The starting design is a 113-residue nanobody modelled against an AcrR family transcriptional regulator from Pseudomonadota, one of a large family of bacterial proteins that typically repress genes by binding DNA. Every structure and outcome described here is a prediction model's reading of the interface, not a laboratory measurement. Residues are numbered sequentially along each chain shown.

Target sequence: MTTSTLKKPRAAKARPVEVRAGRPPKELAGEVDARILEAARKLFLQRGFEGASIDEIAEVARSGKRTIYARFRDKRALFTEVVTRDILSRIAEFKADPPVGATIEERLTSVASTLLHWGFDADRIGLMRLAIAEAHRFPDLAANVNRRARALSTELGIHLLRELTQSDELGKLPAFAPEQLPTTARMFLDVIAVPMLLRALFEVDLKALDPEIDAHVARGVAFFVAACRTGWVENPKP
Starting nanobody sequence: QVQLQESGGGLVQPGGSLRLSCAASGTPLSRDNTGWYRQAPGKERELVASIILPTKLFYAESVEGRFTISRDNVKNTLYLQMNSLKPEDTAMYYCRDRISKSWGQGTQVTVSS

Modelled complex:
């Protein structure tokens, strides 16, 4: 939607602009990136990876095509950053809203439930489906997206497990020692989130999975805690 | 977005009872991680009771045995039955749906002799 105020064409982009360079870079750069990434997210979901054009993304973001290319080398890089920012945003929200419960099992249960409900967001599942669908044509795109998602989710898992066990006897088990925590966090996520996420990728109506979450979380948390107490979630020694 | 509205607060004598209600509209109340928080003057908001999963309830130690959380899925309403109320239970009580990140506006409970 363009405004046609001739009179004040003003501002046109002349250059001072500085807005792209020379200004306090963090605030302005972050705002431009956010608009571009949000426009790209919507268009990727609406039109697929191939159908989304940089021209339309620029128009929706109210940005120029050159501005997009100055920040994102190509459409694949842009898609990867859309996925990355989506994951980072959800991690920040998760960290800001502590789990409920007096015991570690209760807190793990609350965390697991929240992970599954937030992970079943239609837009996130849609983006994952797009990355998977392009895997045979753009193997590096799919591999990079997966690698980023695993690294970020592992970091979240480490944060959650460290915080949840900070003042609990479970946290004194070898599975929660600093050098073991990345592996333990990955095992928690693999038991709780990955099976249900895989099912969500095939499900047309994501709400159909809601009734299964309770039992899956209860079994998964109980299994994880038992494994931590018996020691078999620890890293195999090199 | 779920919209949450609390009701049922009021003034009550020590030892009395109140039942708080949280009616949800817009979208259904989440089945998991829904609960009640309270905030006394000058204190931080604290969790009072929660449905972590339909099969797993949480109560703060200070209210266990006296308060009961429940929900009515047909009426889309979360309840907090508060019995044997004490002056230290005086607070603004808030309904929370943690999955949708929604809060209600609160209902005041005052317990005074």
């Amino acid at each position: 939607m363009t405004t046609s105020t001739l009179k004040k064409p003003r501002a046109a982009k002349a250059r001072p602009v500085e807005v792209r360079a020379g200004r306090p870079p963090k605030e302005l750069a972050g705002e431009v990136d956010a608009r571009i990434l949000e426009a790209a997210r919507k268009l990727f979901l609406q039109r697929g990876f191939e159908g989304a054009s940089i021209d339309e993304i620029a128009e929706v973001a109210r940005s120029g095509k050159r501005t997009i290319y100055a920040r994102f080398r190509d459409k694949r890089a842009l898609f990867t950053e859309v996925v990355t920012r989506d994951i980072l945003s959800r991690i920040a929200e998760f960290k800001a809203d502590p789990p409920v419960g007096a015991t570690i099992e209760e807190r793990l249960t609350s965390v697991a439930s929240t992970l599954l409900h937030w992970g079943f967001d239609a837009d996130r599942i849609g983006l994952m489906r797009l990355a998977i669908a392009e895997a045979h044509r753009f193997p590096d795109l799919a591999a990079n997206v997966n690698r980023r998602a695993r690294a970020l989710s592992t970091e979240l898992g480490i944060h959650l497990l460290r915080e949840l066990t900070q003042s609990d006897e479970l946290g004194k088990l070898p599975a929660f020692a600093p050098e073991q925590l990345p592996t333990t966090a990955r095992m928690f996520l693999d038991v709780i989130a990955v099976p249900m996420l895989l099912r969500a990728l095939f499900e047309v109506d994501l709400k159909a999975l809601d009734p299964e979450i309770d039992a899956h979380v209860a079994r998964g948390v109980a299994f994880f805690v038992a494994a931590c107490r018996t020691g078999w979630v620890e890293n195999p020694k090199p | 977005q779920v919209q949450l509205q609390e009701s049922g607060g009021g003034l009550v004598q020590p030892g009395g009872s109140l039942r708080l209600s949280c009616a949800a509209s817009g979208t259904p109340l989440s089945r998991d991680n829904t609960g009640w928080y309270r905030q006394a003057p000058g204190k931080e908001r604290e969790l009072v009771a929660s449905i972590i999963l339909p099969t797993k309830l949480f109560y703060a130690e200070s209210v266990e045995g006296r308060f009961t959380i429940s929900r009515d899925n047909v009426k889309n309403t979360l309840y907090l039955q508060m019995n044997s109320l004490k002056p230290e239970d005086t607070a603004m009580y808030y309904c929370r749906d943690r999955i949708s990140k929604s809060w209600g506006q609160g209902t005041q409970v005052t317990v005074s002799s």

The nanobody sits on a surface built from target helices and a loop. The loop, D97 to A102, offers an acidic residue at D97 and small or greasy ones from P98 onward. The helical part presents T109, S110, S113, T114, H117 and W118, with acidic E93, E105, E106 and D214 around them. In the starting pose, CDR3 supplies most of the charge: binder R96 and R98 form salt bridges with target D97, K101 pairs with E93, and the backbone of I99 hydrogen-bonds to W118. R98 also hydrogen-bonds to the backbone of D97 and P98, and to S110 and T114. In CDR1, D32 hydrogen-bonds to S113 and H117, and N33 to S110 and S113. CDR2 lies across the helices and the loop, with I52 against V100, E106, T109 and S110, L53 against T109, D214 and V217, P54 against D214, K56 against E106 and T109, and F58 against G101 and A102. Framework residue L47 touches V100.

The first mutant carries the CDR2 mutation L53I, and its predicted binding improves over the starting design. L53 touches target T109, D214 and V217; I53 keeps only T109. The side chain is as greasy as before and no larger, so the contacts do not explain the gain. L53I is carried forward in the current lead.

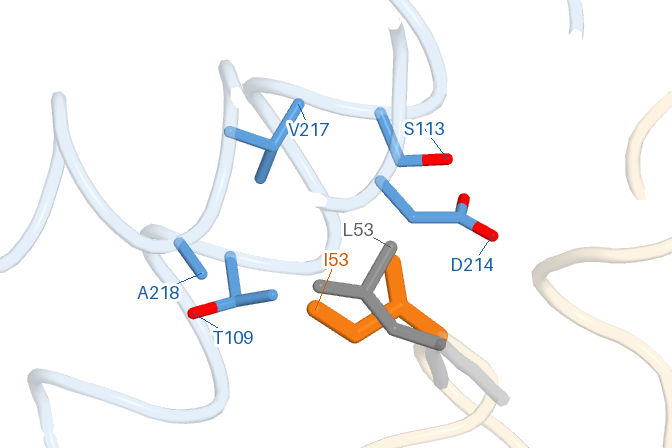
Close-up of L53I, with the old side chain gray, the new one orange and target residues T109, S113, D214, V217 and A218 blue. Throughout, dashed lines are the polar contacts of just the one model drawn; some don't hold up in repeat predictions, and the text doesn't count them.

The affinity predicted for the K56M mutant exceeds that of the current lead by a large margin. Position 56, also in CDR2, faces target E106 and T109, and both K56 and M56 rest against that same pair. What changes is the chemistry: a charged side chain gives way to an uncharged, greasy one. K56 makes no salt bridge with E106 in the model, so the likely benefit is that a charge with no firm partner is no longer held at the interface. K56M joins the lead.

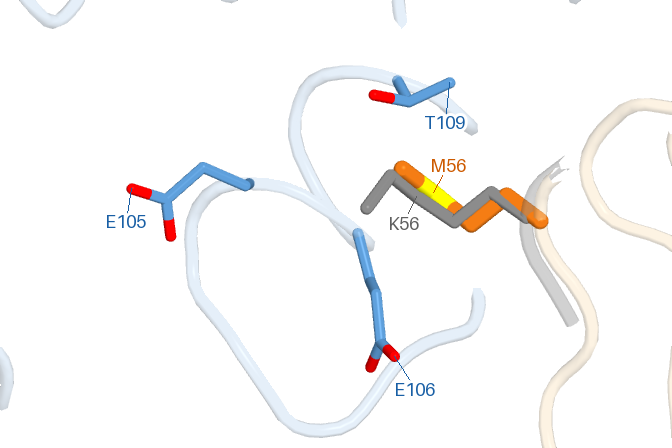
Close-up of K56M beside target residues E105, E106 and T109.

Under I53V, which trims the CDR2 residue by one carbon, the predicted affinity moves sharply downward. In the current lead, I53 lies against target T109 and D214, whereas V53 keeps T109 and loses D214. Valine is still greasy, so its smaller size is the probable reason, leaving this spot less well filled. The lead keeps I53.

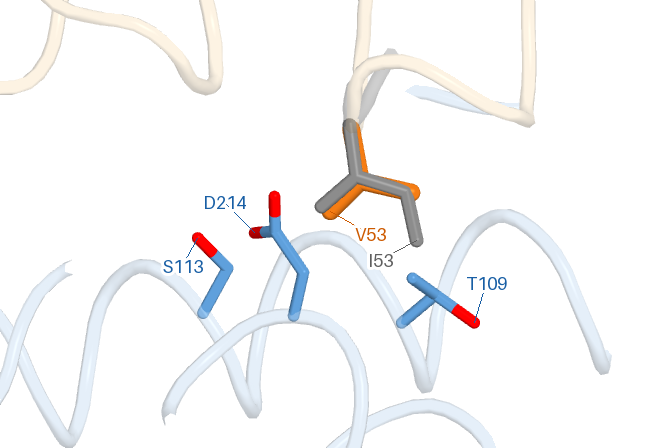
Close-up of I53V, with the old binder laid onto the new pose and target residues T109, S113 and D214 shown.

The M56R mutation markedly weakens predicted binding to the target. M56 sits firmly against target E106 and T109, while R56 makes only slight contact with T103, E105, E106 and T109. Two acidic residues lie close by, yet the model shows no salt bridge to either. The arginine's charge probably goes without a firm partner while the greasy contact is lost. M56 stays in the lead.

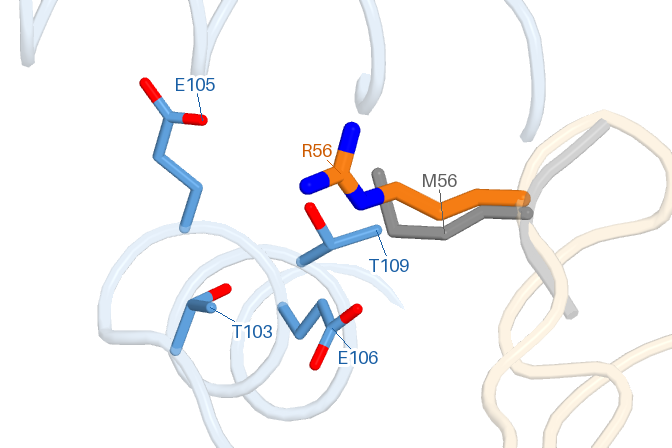
Close-up of M56R near target residues T103, E105, E106 and T109.

The CDR1 mutation N33L gives a mutant whose predicted binding improves over the current lead. N33 hydrogen-bonds to target S110 and S113. L33 gives up those bonds and instead lies against V100, S110, S113 and T114. Nearby, binder R98 loses its hydrogen bond to S110 but gains contact with V100. The exchange suggests that broader greasy contact, including with V100, is worth more here than the polar bonds it replaces. N33L is carried forward, so the lead now has L33, I53 and M56.

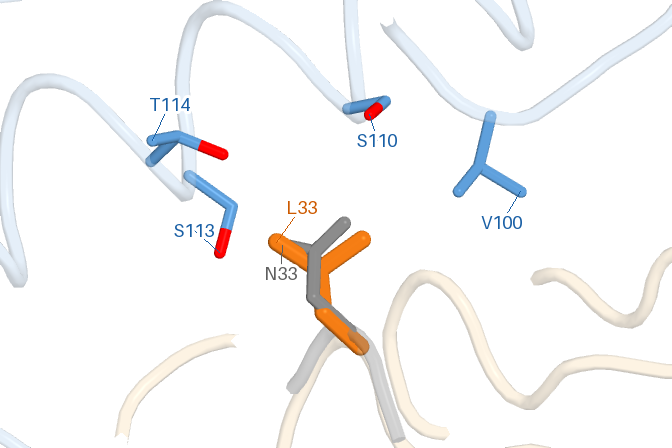
Close-up of N33L with target residues V100, S110, S113 and T114.

The affinity predicted for the F58Y mutant about equals that of the current lead. F58, at the far end of CDR2, covers target V100, G101 and A102; Y58 still covers G101 and A102 but no longer reaches V100. The aromatic ring is common to both, which probably accounts for the similar result, and the added hydroxyl finds no hydrogen bond in the model. The lead retains F58.

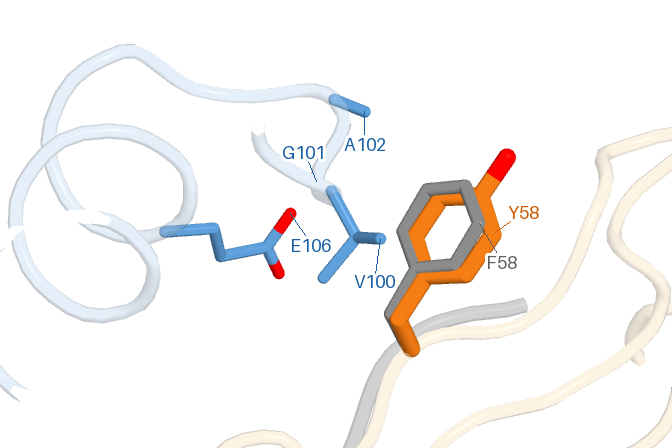
Close-up of F58Y with target residues V100, G101, A102 and E106.

Under M56H, the predicted affinity moves downward by a large amount. M56 touches target E106 and T109, and H56 touches T109 alone. Elsewhere, I53 gains contact with A218 while D32 no longer rests against S113. Histidine is more polar than methionine and covers less here, a plausible reason for the loss. M56 remains.

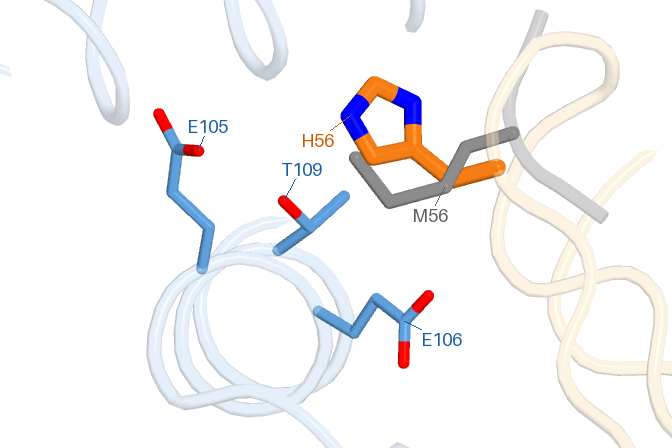
Close-up of M56H with target residues E105, E106 and T109.

The I52T mutation greatly weakens predicted binding to the target. I52 is a central CDR2 contact, lying against target V100, E106, T109 and S110; T52 holds only T109 and S110. The disturbance spreads into CDR1, where D32 loses both its hydrogen bond and its contact with S113, and L33 comes away from S110. A smaller, more polar side chain probably cannot fill the space between the loop and the helix. The lead keeps I52.

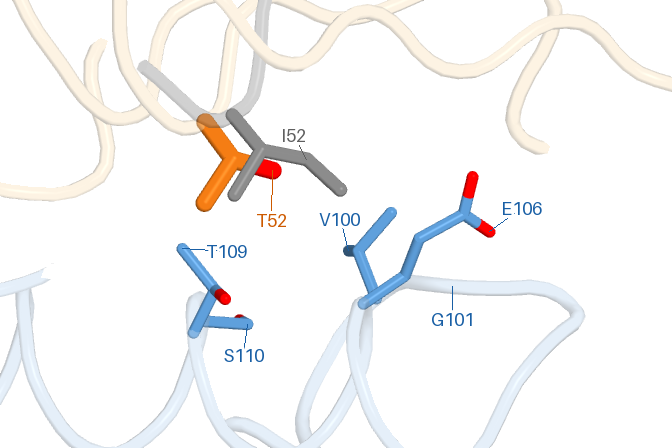
Close-up of I52T with target residues V100, G101, E106, T109 and S110.

For the I53T mutant, predicted binding deteriorates relative to the current lead. I53 rests against target T109, and T53 only grazes it. Binder D32 also loses its hydrogen bond to H117 and its contacts with S113 and H117, while R98 gains a hydrogen bond to T114. The likely cause is the loss of greasy bulk at position 53, which the new bond does not offset. I53 stays.

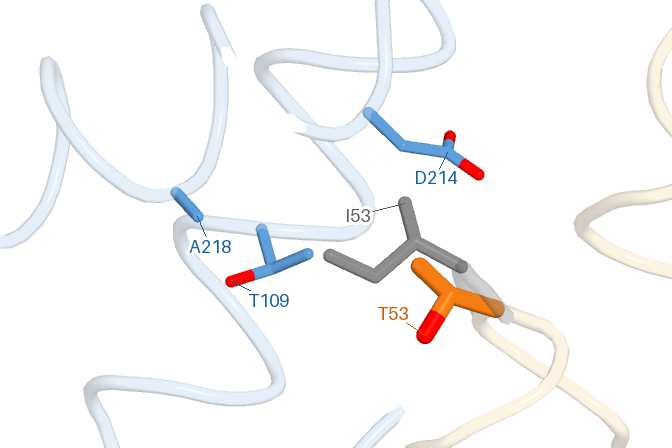
Close-up of I53T with target residues T109, D214 and A218.

The affinity predicted for the P54R mutant trails that of the current lead. P54 lies against target D214. R54 instead hydrogen-bonds to D214 through its backbone, and its positively charged side chain forms no salt bridge with that acid. D32 also loses contact with S113. Opposite charges alone do not seem to make a useful pair here, though the contacts only partly explain the loss. The lead keeps P54.

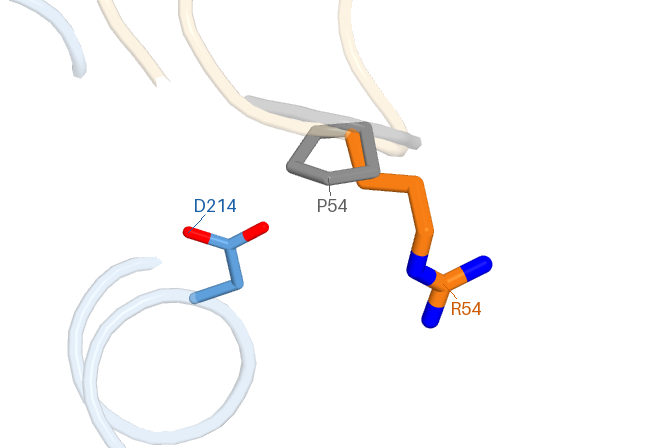
Close-up of P54R with target residue D214.

Under S100N, in CDR3, the predicted affinity hardly moves. Neither S100 nor N100 makes a lasting contact with the target, which fits the flat result. The one listed change is that neighboring R98 no longer touches V100, apparently at little cost. The lead retains S100.

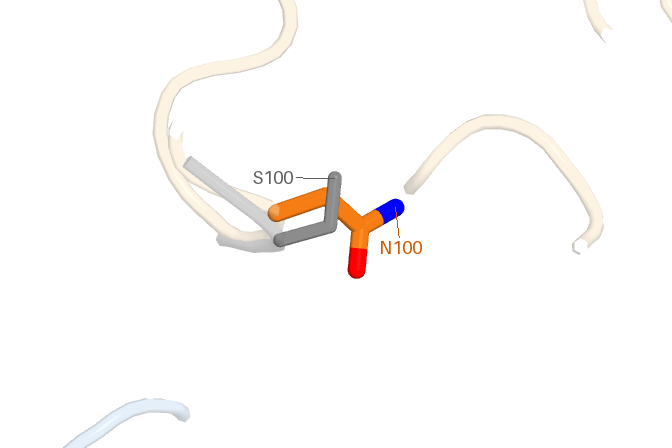
Close-up of S100N, where no target residue is close enough to be drawn.

The I53V mutation, now tried alongside L33, weakens predicted binding to the target. I53 and V53 both touch target T109, so the listed contacts do not separate them. As in the earlier test beside N33, the smaller size of valine is the plausible reason, though the loss is less severe this time. I53 is kept.

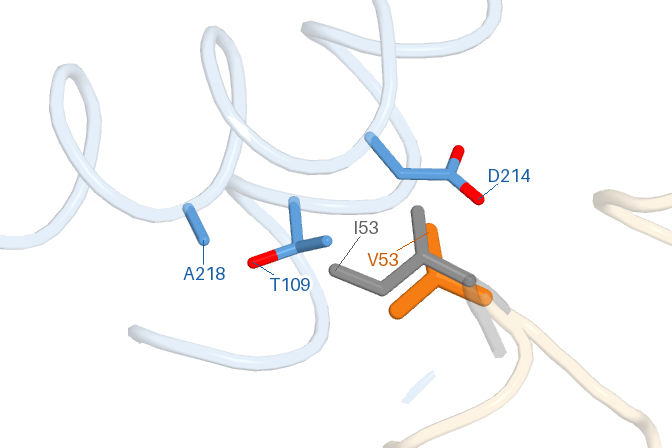
Close-up of I53V with target residues T109, D214 and A218.

For the CDR3 mutation R98W, predicted binding deteriorates heavily relative to the current lead. R98 forms a salt bridge with target D97, hydrogen-bonds to the backbone of D97 and P98, and touches V100. W98 keeps only V100. Tryptophan is large and greasy but carries no charge to answer D97, and that is the probable cost. R98 stays in the lead.

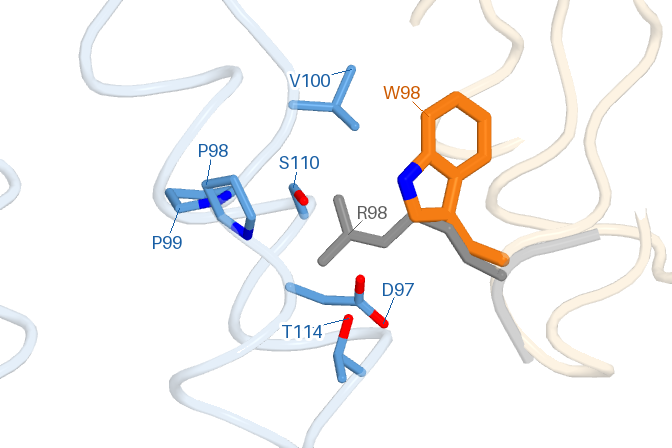
Close-up of R98W with target residues D97, P98, P99, V100, S110 and T114.

The affinity predicted for the M56R mutant, now tested with L33 in place, falls far below that of the current lead. M56 touches target E106 and T109; R56 keeps E106 and loses T109. Again no salt bridge forms with the nearby acids, so the charge probably remains poorly compensated. M56 is retained.

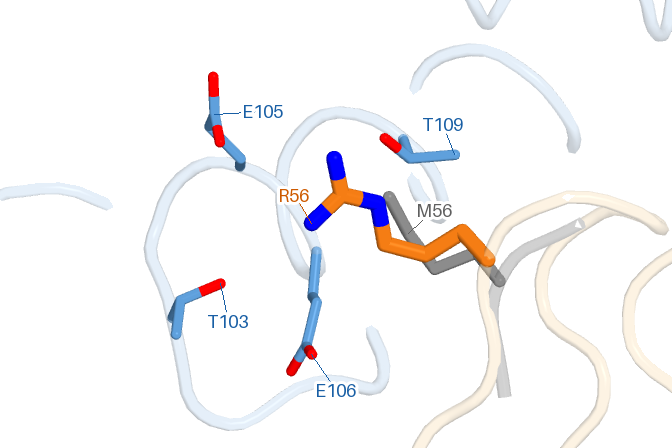
Close-up of M56R with target residues T103, E105, E106 and T109.

The best design overall is therefore the starting nanobody with N33L, L53I and K56M, and its predicted binding is far better than that of the start. Each of the three improved the prediction when added singly to the lead of the moment, K56M by the widest margin. The final model also shows binder R31, unchanged throughout, in a salt bridge with target D214.

Final nanobody sequence: QVQLQESGGGLVQPGGSLRLSCAASGTPLSRDLTGWYRQAPGKERELVASIIIPTMLFYAESVEGRFTISRDNVKNTLYLQMNSLKPEDTAMYYCRDRISKSWGQGTQVTVSS

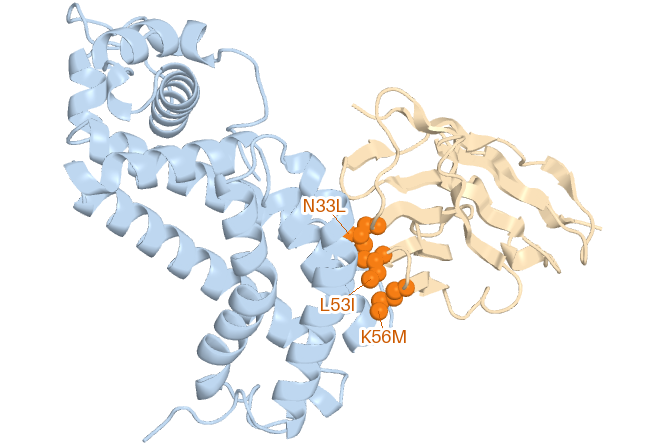
The whole final complex, with the target pale blue, the binder pale orange and the side chains that differ from the start as orange spheres.

Taken together, the predictions favor a binder that places greasy side chains over the helices and the V100 loop, and keeps positive charge for the acids it can actually pair with. At position 56, methionine suits the patch by E106 and T109, while lysine, arginine and histidine all fare worse. Position 53 wants isoleucine: it outranks leucine, valine and threonine, although contacts alone do not show why it beats leucine. Position 52 needs greasy bulk to reach V100, E106, T109 and S110, and threonine falls short. Position 33 favors leucine over asparagine, even at the price of hydrogen bonds. Position 58 accepts phenylalanine or tyrosine, and position 54 does better with proline than with arginine. In CDR3, R98 should keep its charge for D97. R96 and K101 pair with D97 and E93 and look worth keeping too, though neither was varied. Position 100 seems tolerant, on the evidence of one mutation. The main things to avoid are shrinking the greasy CDR2 residues at 52 and 53, and adding positive charge merely because an acid is nearby: at both 54 and 56, arginine forms no salt bridge and predicted binding suffers.